Substitutions in a nanobody against a response regulator receiver domain

The starting design is a nanobody modelled against a response regulator receiver domain-containing protein from Oxalobacteraceae. All structures and outcomes here come from computation, and none has been measured in an experiment.

Target sequence: MNIPRLVPEEGAALPSRRVLLIDDNDDARDLMGMVLELHGHQVAMAHNGLAGLDRARDFMPEVVFLDLGMPVMDGYETAVGLRGIPGLERVWIVALSGWNDQATLARTRLAGFDYHLTKPANFEIIDNFLYGDWTRLRQ

Starting nanobody sequence: EVQLVESGGGLVQPGGSLRLSCAASGGTSSSDIMGWFRQAPGKEREFVAAILISIGRTAYADSVKGRFTISADNSKNTAYLQMNSLKPEDTAVYYCAKVFSDFTVDWGQGTLVTVSS

Modelled complex:
Amino acid sequence: MNIPRLVPEEGAALPSRRVLLIDDNDDARDLMGMVLELHGHQVAMAHNGLAGLDRARDFMPEVVFLDLGMPVMDGYETAVGLRGIPGLERVWIVALSGWNDQATLARTRLAGFDYHLTKPANFEIIDNFLYGDWTRLRQ
Amino acid sequence: EVQLVESGGGLVQPGGSLRLSCAASGGTSSSDIMGWFRQAPGKEREFVAAILISIGRTAYADSVKGRFTISADNSKNTAYLQMNSLKPEDTAVYYCAKVFSDFTVDWGQGTLVTVSS
């Protein structure tokens, strides 16, 4: 299912989002963060779930890209934790995983994820999400 | 797959300047993003600077903001890194990179920058 994308008028600026990336793969996380910053977003990064929760309290993201398979505190536990932060009850939590089977999709829904992207992500898909009309996706 | 060739590295005193160049050749795929990463001895490779060629937007690591400037000449398929106010901590092998939409990266072979008195 494709997220409706805001189509900018010629010369109009695309939305700038506050994006938090939580992924223990340093190379992948740093690369994604660099690309997002080049596309005009504000980016914060964390290497594990606990660091991500800590960063989220200060950064107050609009969207979190969250790896599911992290050690110590996995992505499901991290998503639950994010929902418990005052002011982030409705933050967009996007799962990143190597799997998109029905069990994974059901578990992410139960943990409070809003969307799921299968790795390796493609930046066109990420752009479609970030520039989309999020109010329509939660219906 | 493109080939990336860096040049301009060398030995420079603290406070000095260098300009790195990265020429892209070969391959038929295009990428809108070129950048620079660096790796100091015993450390992991880290991001330095990148440019979105179509619109000229740039991103920098905090450690180089205000001192380094990335630019590109799309007609020559070349990216440049102007490095000013160099510090010993900037000593590293600098790798040019071209980043594609699927997050694959083509890497150059690297050029050594040494900042020492």
């Amino acid at each position: 299912m494709n997220i409706p994308r805001l189509v900018p008028e010629e010369g109009a600026a695309l939305p700038s989002r506050r994006v938090l990336l939580i992924d223990d793969n340093d190379d992948a996380r740093d690369l994604m963060g660099m690309v997002l910053e080049l596309h005009g977003h504000q980016v914060a990064m964390a290497h594990n779930g606990l660091a991500g929760l800590d960063r989220a309290r200060d950064f107050m993201p609009e969207v979190v890209f969250l790896d599911l398979g992290m050690p110590v505190m996995d992505g499901y536990e991290t998503a639950v934790g994010l929902r418990g932060i005052p002011g982030l009850e409705r933050v967009w939590i996007v799962a990143l995983s190597g799997w998109n089977d029905q069990a994974t999709l059901a578990r992410t829904r139960l943990a409070g994820f809003d969307y799921h992207l299968t790795k390796p992500a493609n930046f066109e898909i990420i752009d479609n999400f970030l520039y989309g009309d999020w109010t329509r996706l939660r219906q | 797959e493109v080939q990336l060739v860096e040049s301009g590295g060398g030995l420079v005193q603290p406070g000095g300047s260098l300009r790195l160049s990265c020429a892209a050749s070969g391959g038929t795929s295009s990428s809108d993003i070129m950048g620079w990463f660096r790796q100091a001895p015993g450390k992991e490779r880290e991001f330095v600077a990148a440019i979105l060629i179509s619109i000229g937007r740039t991103a920098y690591a905090d450690s180089v903001k205000g001192r380094f400037t990335i630019s590109a000449d799309n007609s020559k398929n070349t990216a440049y890194l102007q490095m000013n106010s160099l510090k010993p901590e900037d000593t590293a092998v600098y790798y040019c990179a071209k980043v594609f939409s699927d997050f694959t990266v083509d890497w150059g072979q690297g050029t050594l920058v040494t900042v020492s008195s």

Residues are numbered sequentially along each chain, without an antibody numbering scheme. The binder sits on a largely hydrophobic helical surface, where its I33 (CDR1), F47 (framework) and A50, L52, R57 and A59 (CDR2) cover the target's stretch from M34 to G40. In CDR3, V99 and V105 meet the target's L31, S101 forms a backbone hydrogen bond with the target's F123, and F103 reaches between the helix bearing L31 and the segment from A121 to I126. Each variant is built on and compared with the template, meaning the best design so far.

1. Does the I51M variant outperform the starting design at binding? No, they are predicted to perform alike. Position 51 in CDR2 only grazes the target's L38, whether it holds branched isoleucine or the longer, more flexible methionine. With so little contact, the exchange of one hydrophobic side chain for another probably has little to act on. The template keeps I51.

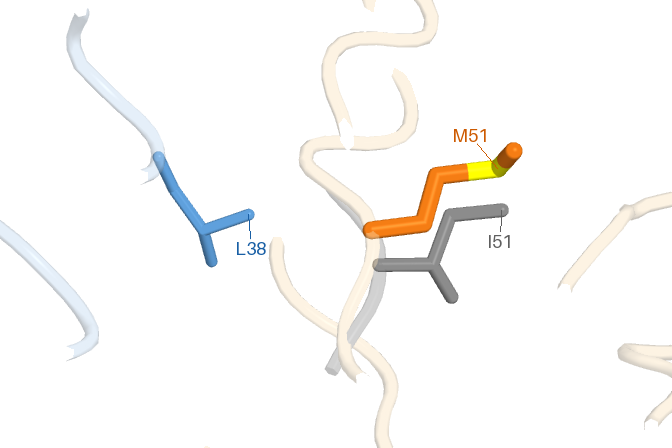
The I51M substitution beside the target's L38, with the old side chain in gray, the new one in orange and target residues in blue. Here and below, any dashes link polar atoms that lie close in one sampled model; the description keeps to bonds found in a majority of the models.

2. How would binding shift if the binder took on S101L? It would probably not shift, according to the model. Leucine keeps this CDR3 position's hydrogen bond to the target's F123, as expected of a bond between two backbones. It also leans against F123, and the binder's L52 picks up the target's H39, but these additions bring no clear benefit. S101 stays.

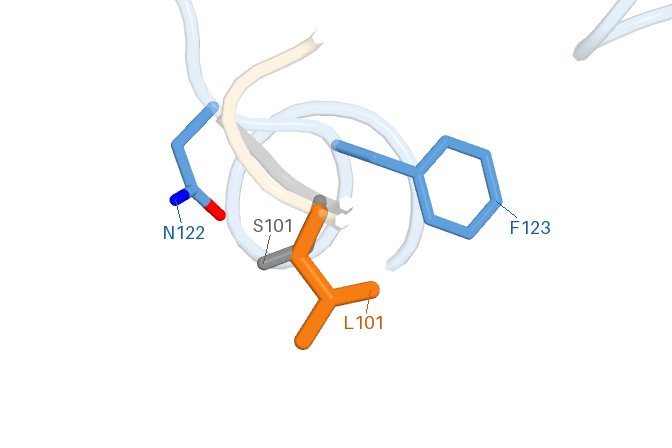
The S101L substitution with the target's N122 and F123.

3. Does V105I improve binding, or is it a liability? It improves predicted binding. Both valine and isoleucine at this CDR3 position rest against the target's L31, and isoleucine's extra carbon may fill the space beside that leucine more snugly. The binder's L52 also gains contact with the target's H39, although the same contact appears with S101L without a benefit and is a doubtful explanation. V105I enters the template.

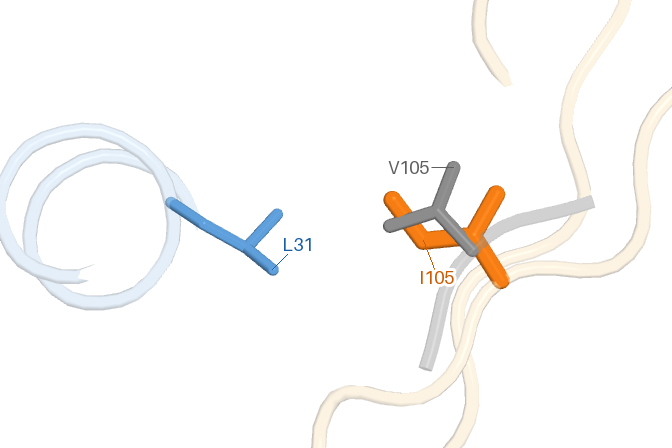
The V105I substitution next to the target's L31.

4. Where does the V99F variant land relative to the template? Far below it in predicted binding. In the template, V99 of CDR3 lies against the target's L31, while the variant cannot be placed on the target with any confidence. Phenylalanine is hydrophobic too, but its rigid ring is much larger and plausibly overfills a space that suits valine. V99 is retained.

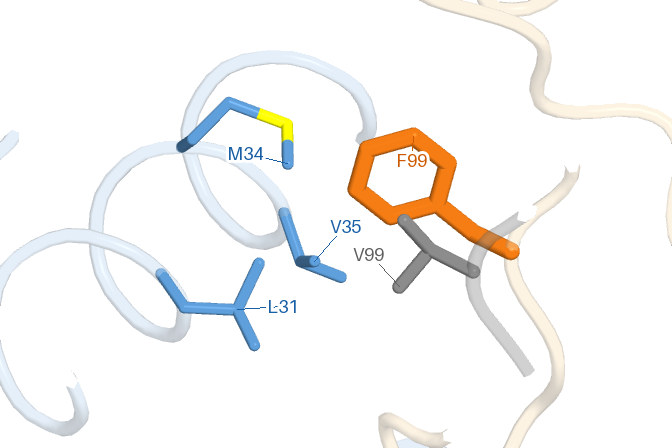
The V99F substitution with the target's L31, M34 and V35.

5. Does the L52W/V99T/F103T variant outperform the template? No, it is predicted to underperform by a wide margin, and no reliable binding mode emerges. In the template, L52 of CDR2 touches the target's L38 and H39, V99 touches L31, and F103 spans L31, M32, V35, A121, N122, F123 and I126. The variant adds bulk at the first position and puts polar hydroxyl groups against hydrophobic surface at the other two. Losing the F103 ring is a natural suspect, but the substitutions cannot be judged separately. None is kept.

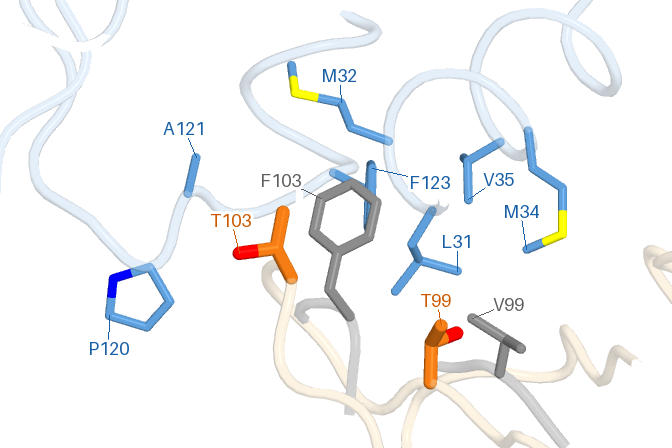
The F103T and V99T substitutions among the target's L31, M32, M34, V35, P120, A121 and F123.

6. What would happen to binding if the binder took on S101Q? It is expected to stay about the same. In the current template, S101 touches the target's E124 as well as bonding to the backbone of F123. Glutamine preserves the backbone bond and gives up the E124 contact, and its long amide side chain finds no steady partner. As with leucine, the surviving backbone bond may be why so little changes. The template is unchanged.

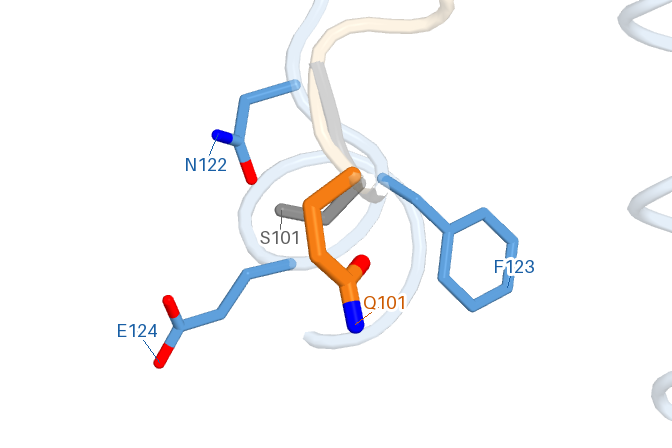
The S101Q substitution with the target's N122, F123 and E124.

7. Does R57K/S101Y/I105Y help binding, or is it a liability? It is a severe liability in the prediction, which leaves the binder's placement uncertain. The template's R57, in CDR2, hydrogen-bonds to the backbone of the target's L38 and lies along L38 and G40. Lysine keeps the charge but lacks arginine's broad, flat hydrogen-bonding group. The tyrosines bring large rings to where S101 meets the target's F123 and E124 and where I105 meets L31. Crowding or a lost hydrogen bond could be responsible, and all three substitutions are dropped.

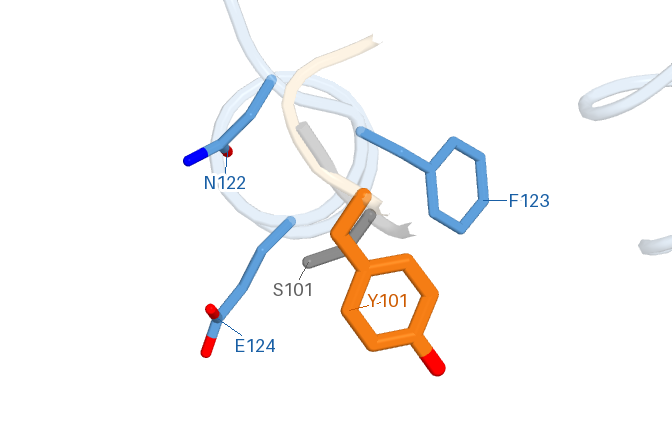
The S101Y substitution near the target's N122, F123 and E124.

8. Where does the R57P variant stand against the template? Far below it in modelled binding, with no dependable position on the target. Proline has no way to reproduce arginine's hydrogen bond to the backbone of the target's L38, near the end of the helix, or its long reach toward G40. Its ring also restricts the CDR2 backbone, so the cost may reflect lost contacts, a distorted loop or both. R57 remains.

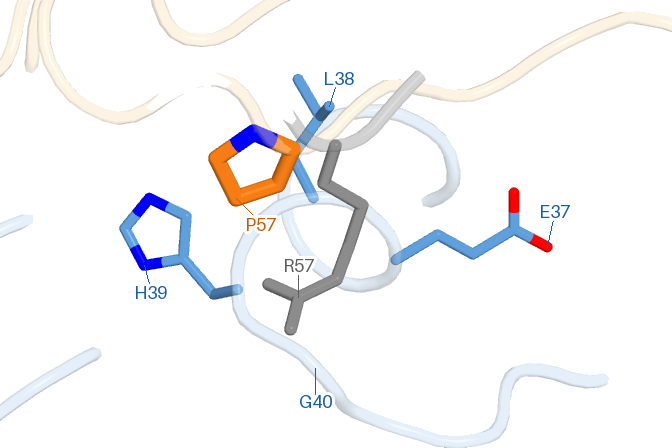
The R57P substitution with the target's E37, L38, H39 and G40.

9. Does the S31I/I33L/S101L variant outperform the template? No, its predicted binding is much poorer, and the model cannot settle on a complex. In CDR1 of the template, S31 has no steady target contact, while I33 sits against the target's V35 and L38. S101L is neutral when made alone on the starting design, which points tentatively to the CDR1 substitutions. Isoleucine adds bulk at 31 and leucine moves the branch point at 33, and either might disturb the fit. The variant is set aside.

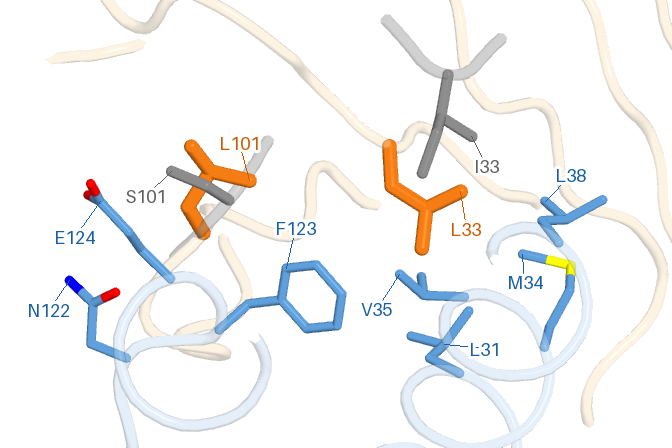
The S101L and I33L substitutions with the target's L31, M34, V35, L38, N122, F123 and E124.

10. How would binding shift with S101L/D102V/I105L? It would likely weaken sharply, as the computed complex is no longer trustworthy. All three positions are in CDR3, where the template's S101 meets the target's F123 and E124, D102 brushes A121 and N122, and I105 rests on L31. Valine removes a charge and may alter the turn of the loop, while leucine at 105 offers L31 a different shape. Since S101L is tolerated earlier, these two are the likelier causes, though neither is isolated. Nothing is carried forward.

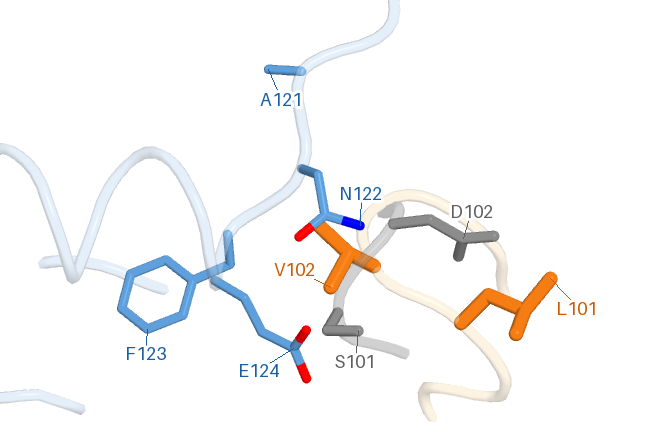
The D102V and S101L substitutions, with the variant laid onto the earlier design's pose, beside the target's A121, N122, F123 and E124.

11. Is R57I/S101D/F103L an improvement or a liability? It is predicted to be a major liability, and no credible binding arrangement is found. Isoleucine cannot make the side-chain hydrogen bond that R57 offers the backbone of the target's L38. Aspartate at 101 brings a negative charge to a position next to the target's acidic E124. Leucine at 103 stays hydrophobic but has less surface than the ring that bridges the target's M32, V35, F123 and I126. Each is a plausible cost, and the template stays as it is.

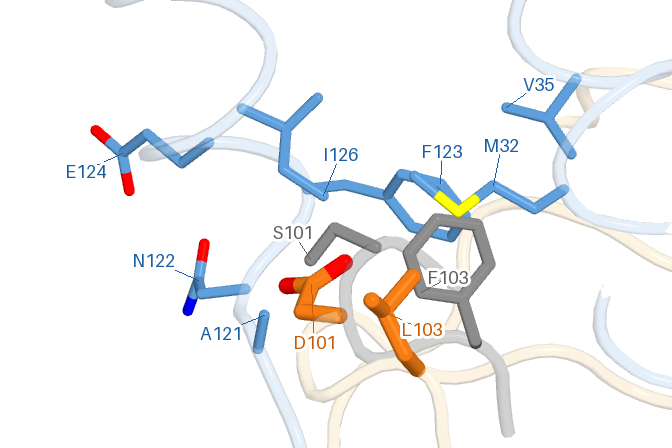
The F103L and S101D substitutions among the target's M32, V35, A121, N122, F123, E124 and I126.

12. Where does the I33V/F100R/S101N variant land relative to the template? Above it in predicted binding. The smaller V33 keeps the contacts with the target's V35 and L38, and position 100 in CDR3 has no steady target contact as either phenylalanine or arginine. N101 retains the backbone bond to F123 and adds a hydrogen bond to E124, a good partner for a short, neutral amide. Elsewhere the binder's S31 gains the target's F123 and D102 gains P120, while R57 loses G40 and A59 loosens from L38. The new hydrogen bond is an appealing explanation, but the credit belongs to the set, and all three enter the template.

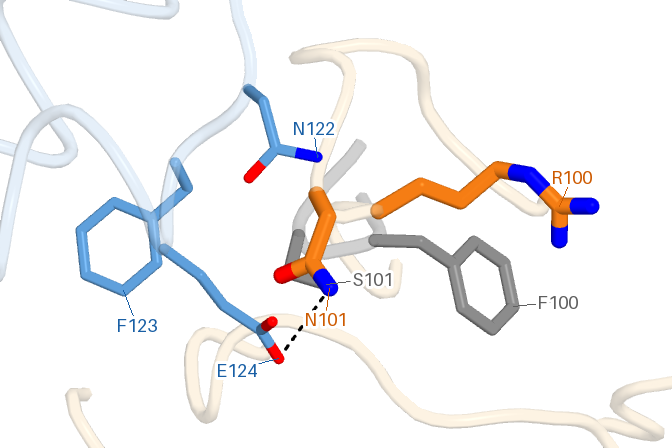
The S101N and F100R substitutions with the target's N122, F123 and E124.

13. Does the I55L variant outperform the new template? No, the two are computed to bind about equally well. Neither isoleucine nor leucine at this CDR2 position makes a lasting contact with the target, so rearranging the same atoms probably leaves the interface undisturbed. I55 stays.

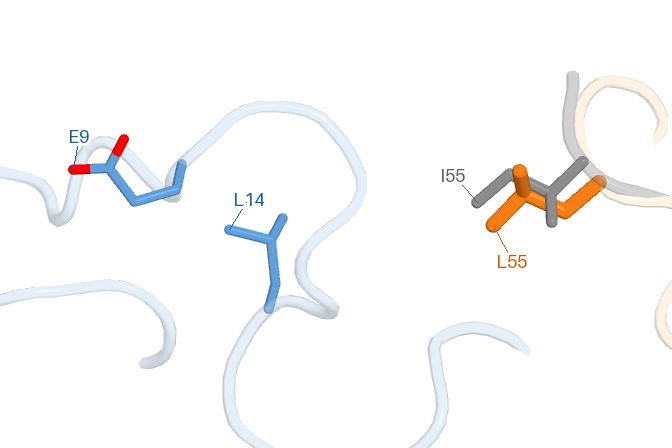
The I55L substitution, with the target's E9 and L14 drawn.

14. How would binding shift if the binder took on L52Y? It is predicted to weaken greatly. Tyrosine still touches the target's L38 and H39, as leucine does, but the binder as a whole moves. Its S31 loses the target's F123, V33 loses V35, and N101 loses its hydrogen bond to E124. The larger ring seems to keep its local contacts by pushing the other loops out of place. L52 is retained.

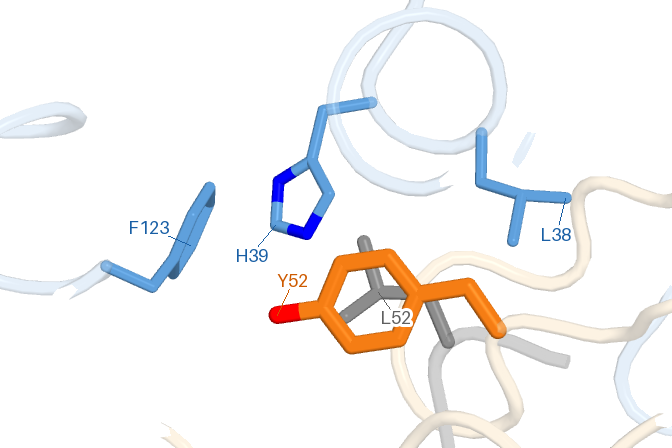
The L52Y substitution with the target's L38, H39 and F123.

15. Does S31F/A59N/F103V improve binding, or is it a liability? It is a heavy liability by prediction, leaving the binder without a well-defined placement. The template's S31 now touches the target's F123, where phenylalanine may be too large, and A59 skims L38, a hydrophobic neighbour for asparagine. Valine is probably too short to cover M32, V35, A121, F123 and I126 as F103 does. Every variant that replaces F103 fares badly, although each also carries other substitutions. None of these is adopted.

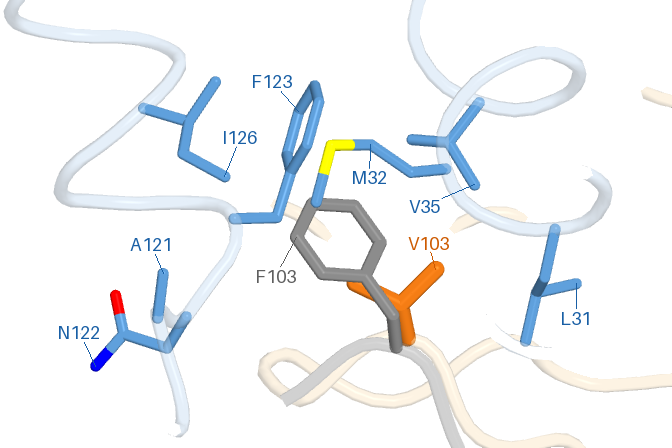
The F103V substitution among the target's L31, M32, V35, A121, N122, F123 and I126.

16. Where does the V33T variant fall relative to the template? Below it in predicted binding. Threonine is close to valine in size but trades a methyl group for a hydroxyl. It leaves the target's V35 and L38 and touches M34 instead, while the binder's N101 lies less closely against E124. This patch, which accepts both isoleucine and valine, appears to prefer a fully nonpolar partner. V33 stays.

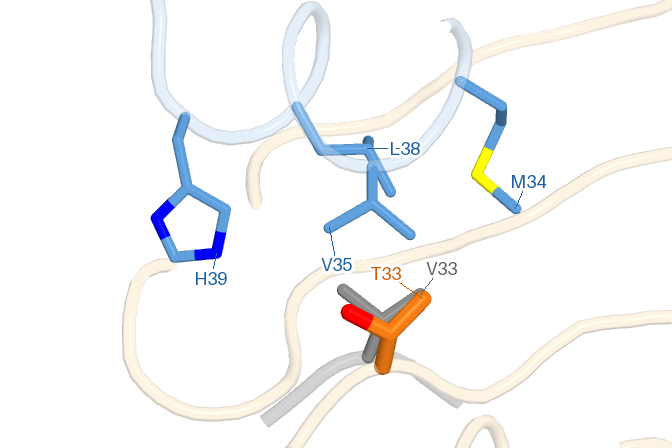
The V33T substitution with the target's M34, V35, L38 and H39.

17. Does the S31P variant outperform the template? Yes, it is predicted to bind better. Serine at this CDR1 position touches only the target's F123, whereas proline fits against both V35 and F123 and hydrogen-bonds to H39 through its backbone. Its compact nonpolar ring suits these neighbours and may hold the loop in a favorable shape. The binder's S30 also reaches the target's E124, and N101 exchanges its earlier hydrogen bond to E124 for bonds to N122 and the E124 backbone. S31P enters the template.

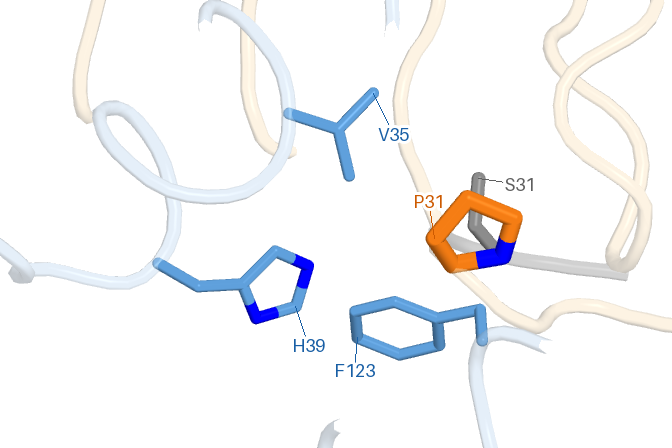
The S31P substitution with the target's V35, H39 and F123.

The best design overall carries S31P/I33V/F100R/S101N/V105I. It has a confidently modelled interface and is predicted to bind far better than the starting design.

Final nanobody sequence: EVQLVESGGGLVQPGGSLRLSCAASGGTSSPDVMGWFRQAPGKEREFVAAILISIGRTAYADSVKGRFTISADNSKNTAYLQMNSLKPEDTAVYYCAKVRNDFTIDWGQGTLVTVSS

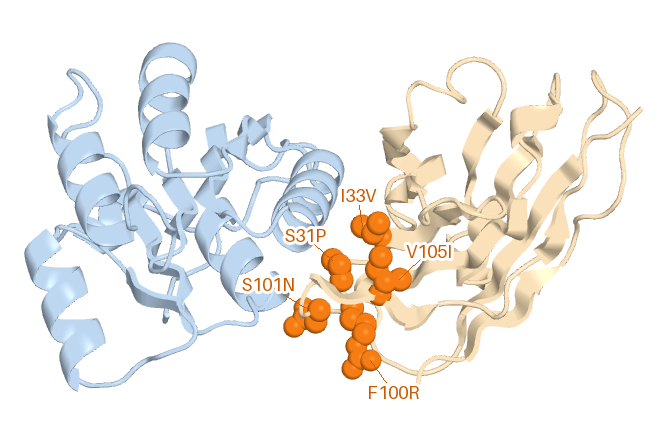
The whole final complex, with the target in pale blue, the binder in pale orange and the side chains that differ from the start as orange spheres.

Against this target, the predictions favor close-fitting nonpolar side chains along the helix from L31 to H39. On the binder, that means proline at 31, valine at 33 and 99, leucine at 52 and isoleucine at 105, with F47 and A50 covering the target's M34. The ring of F103 bridges that helix and the target's F123 and I126, and appears worth keeping, though it is never replaced alone.

At the edges of this patch, the predictions favor hydrogen bonds, with R57 reaching the backbone of the target's L38 and position 101 pairing with the backbone of F123. Several side chains are tolerated at 101, and asparagine, adopted as part of a set, adds bonds to the target's N122 and E124. Conservative swaps at the binder's 51 and 55 make little difference. The predictions argue against aromatic bulk at 52 or 99, a hydroxyl at 33 and proline at 57.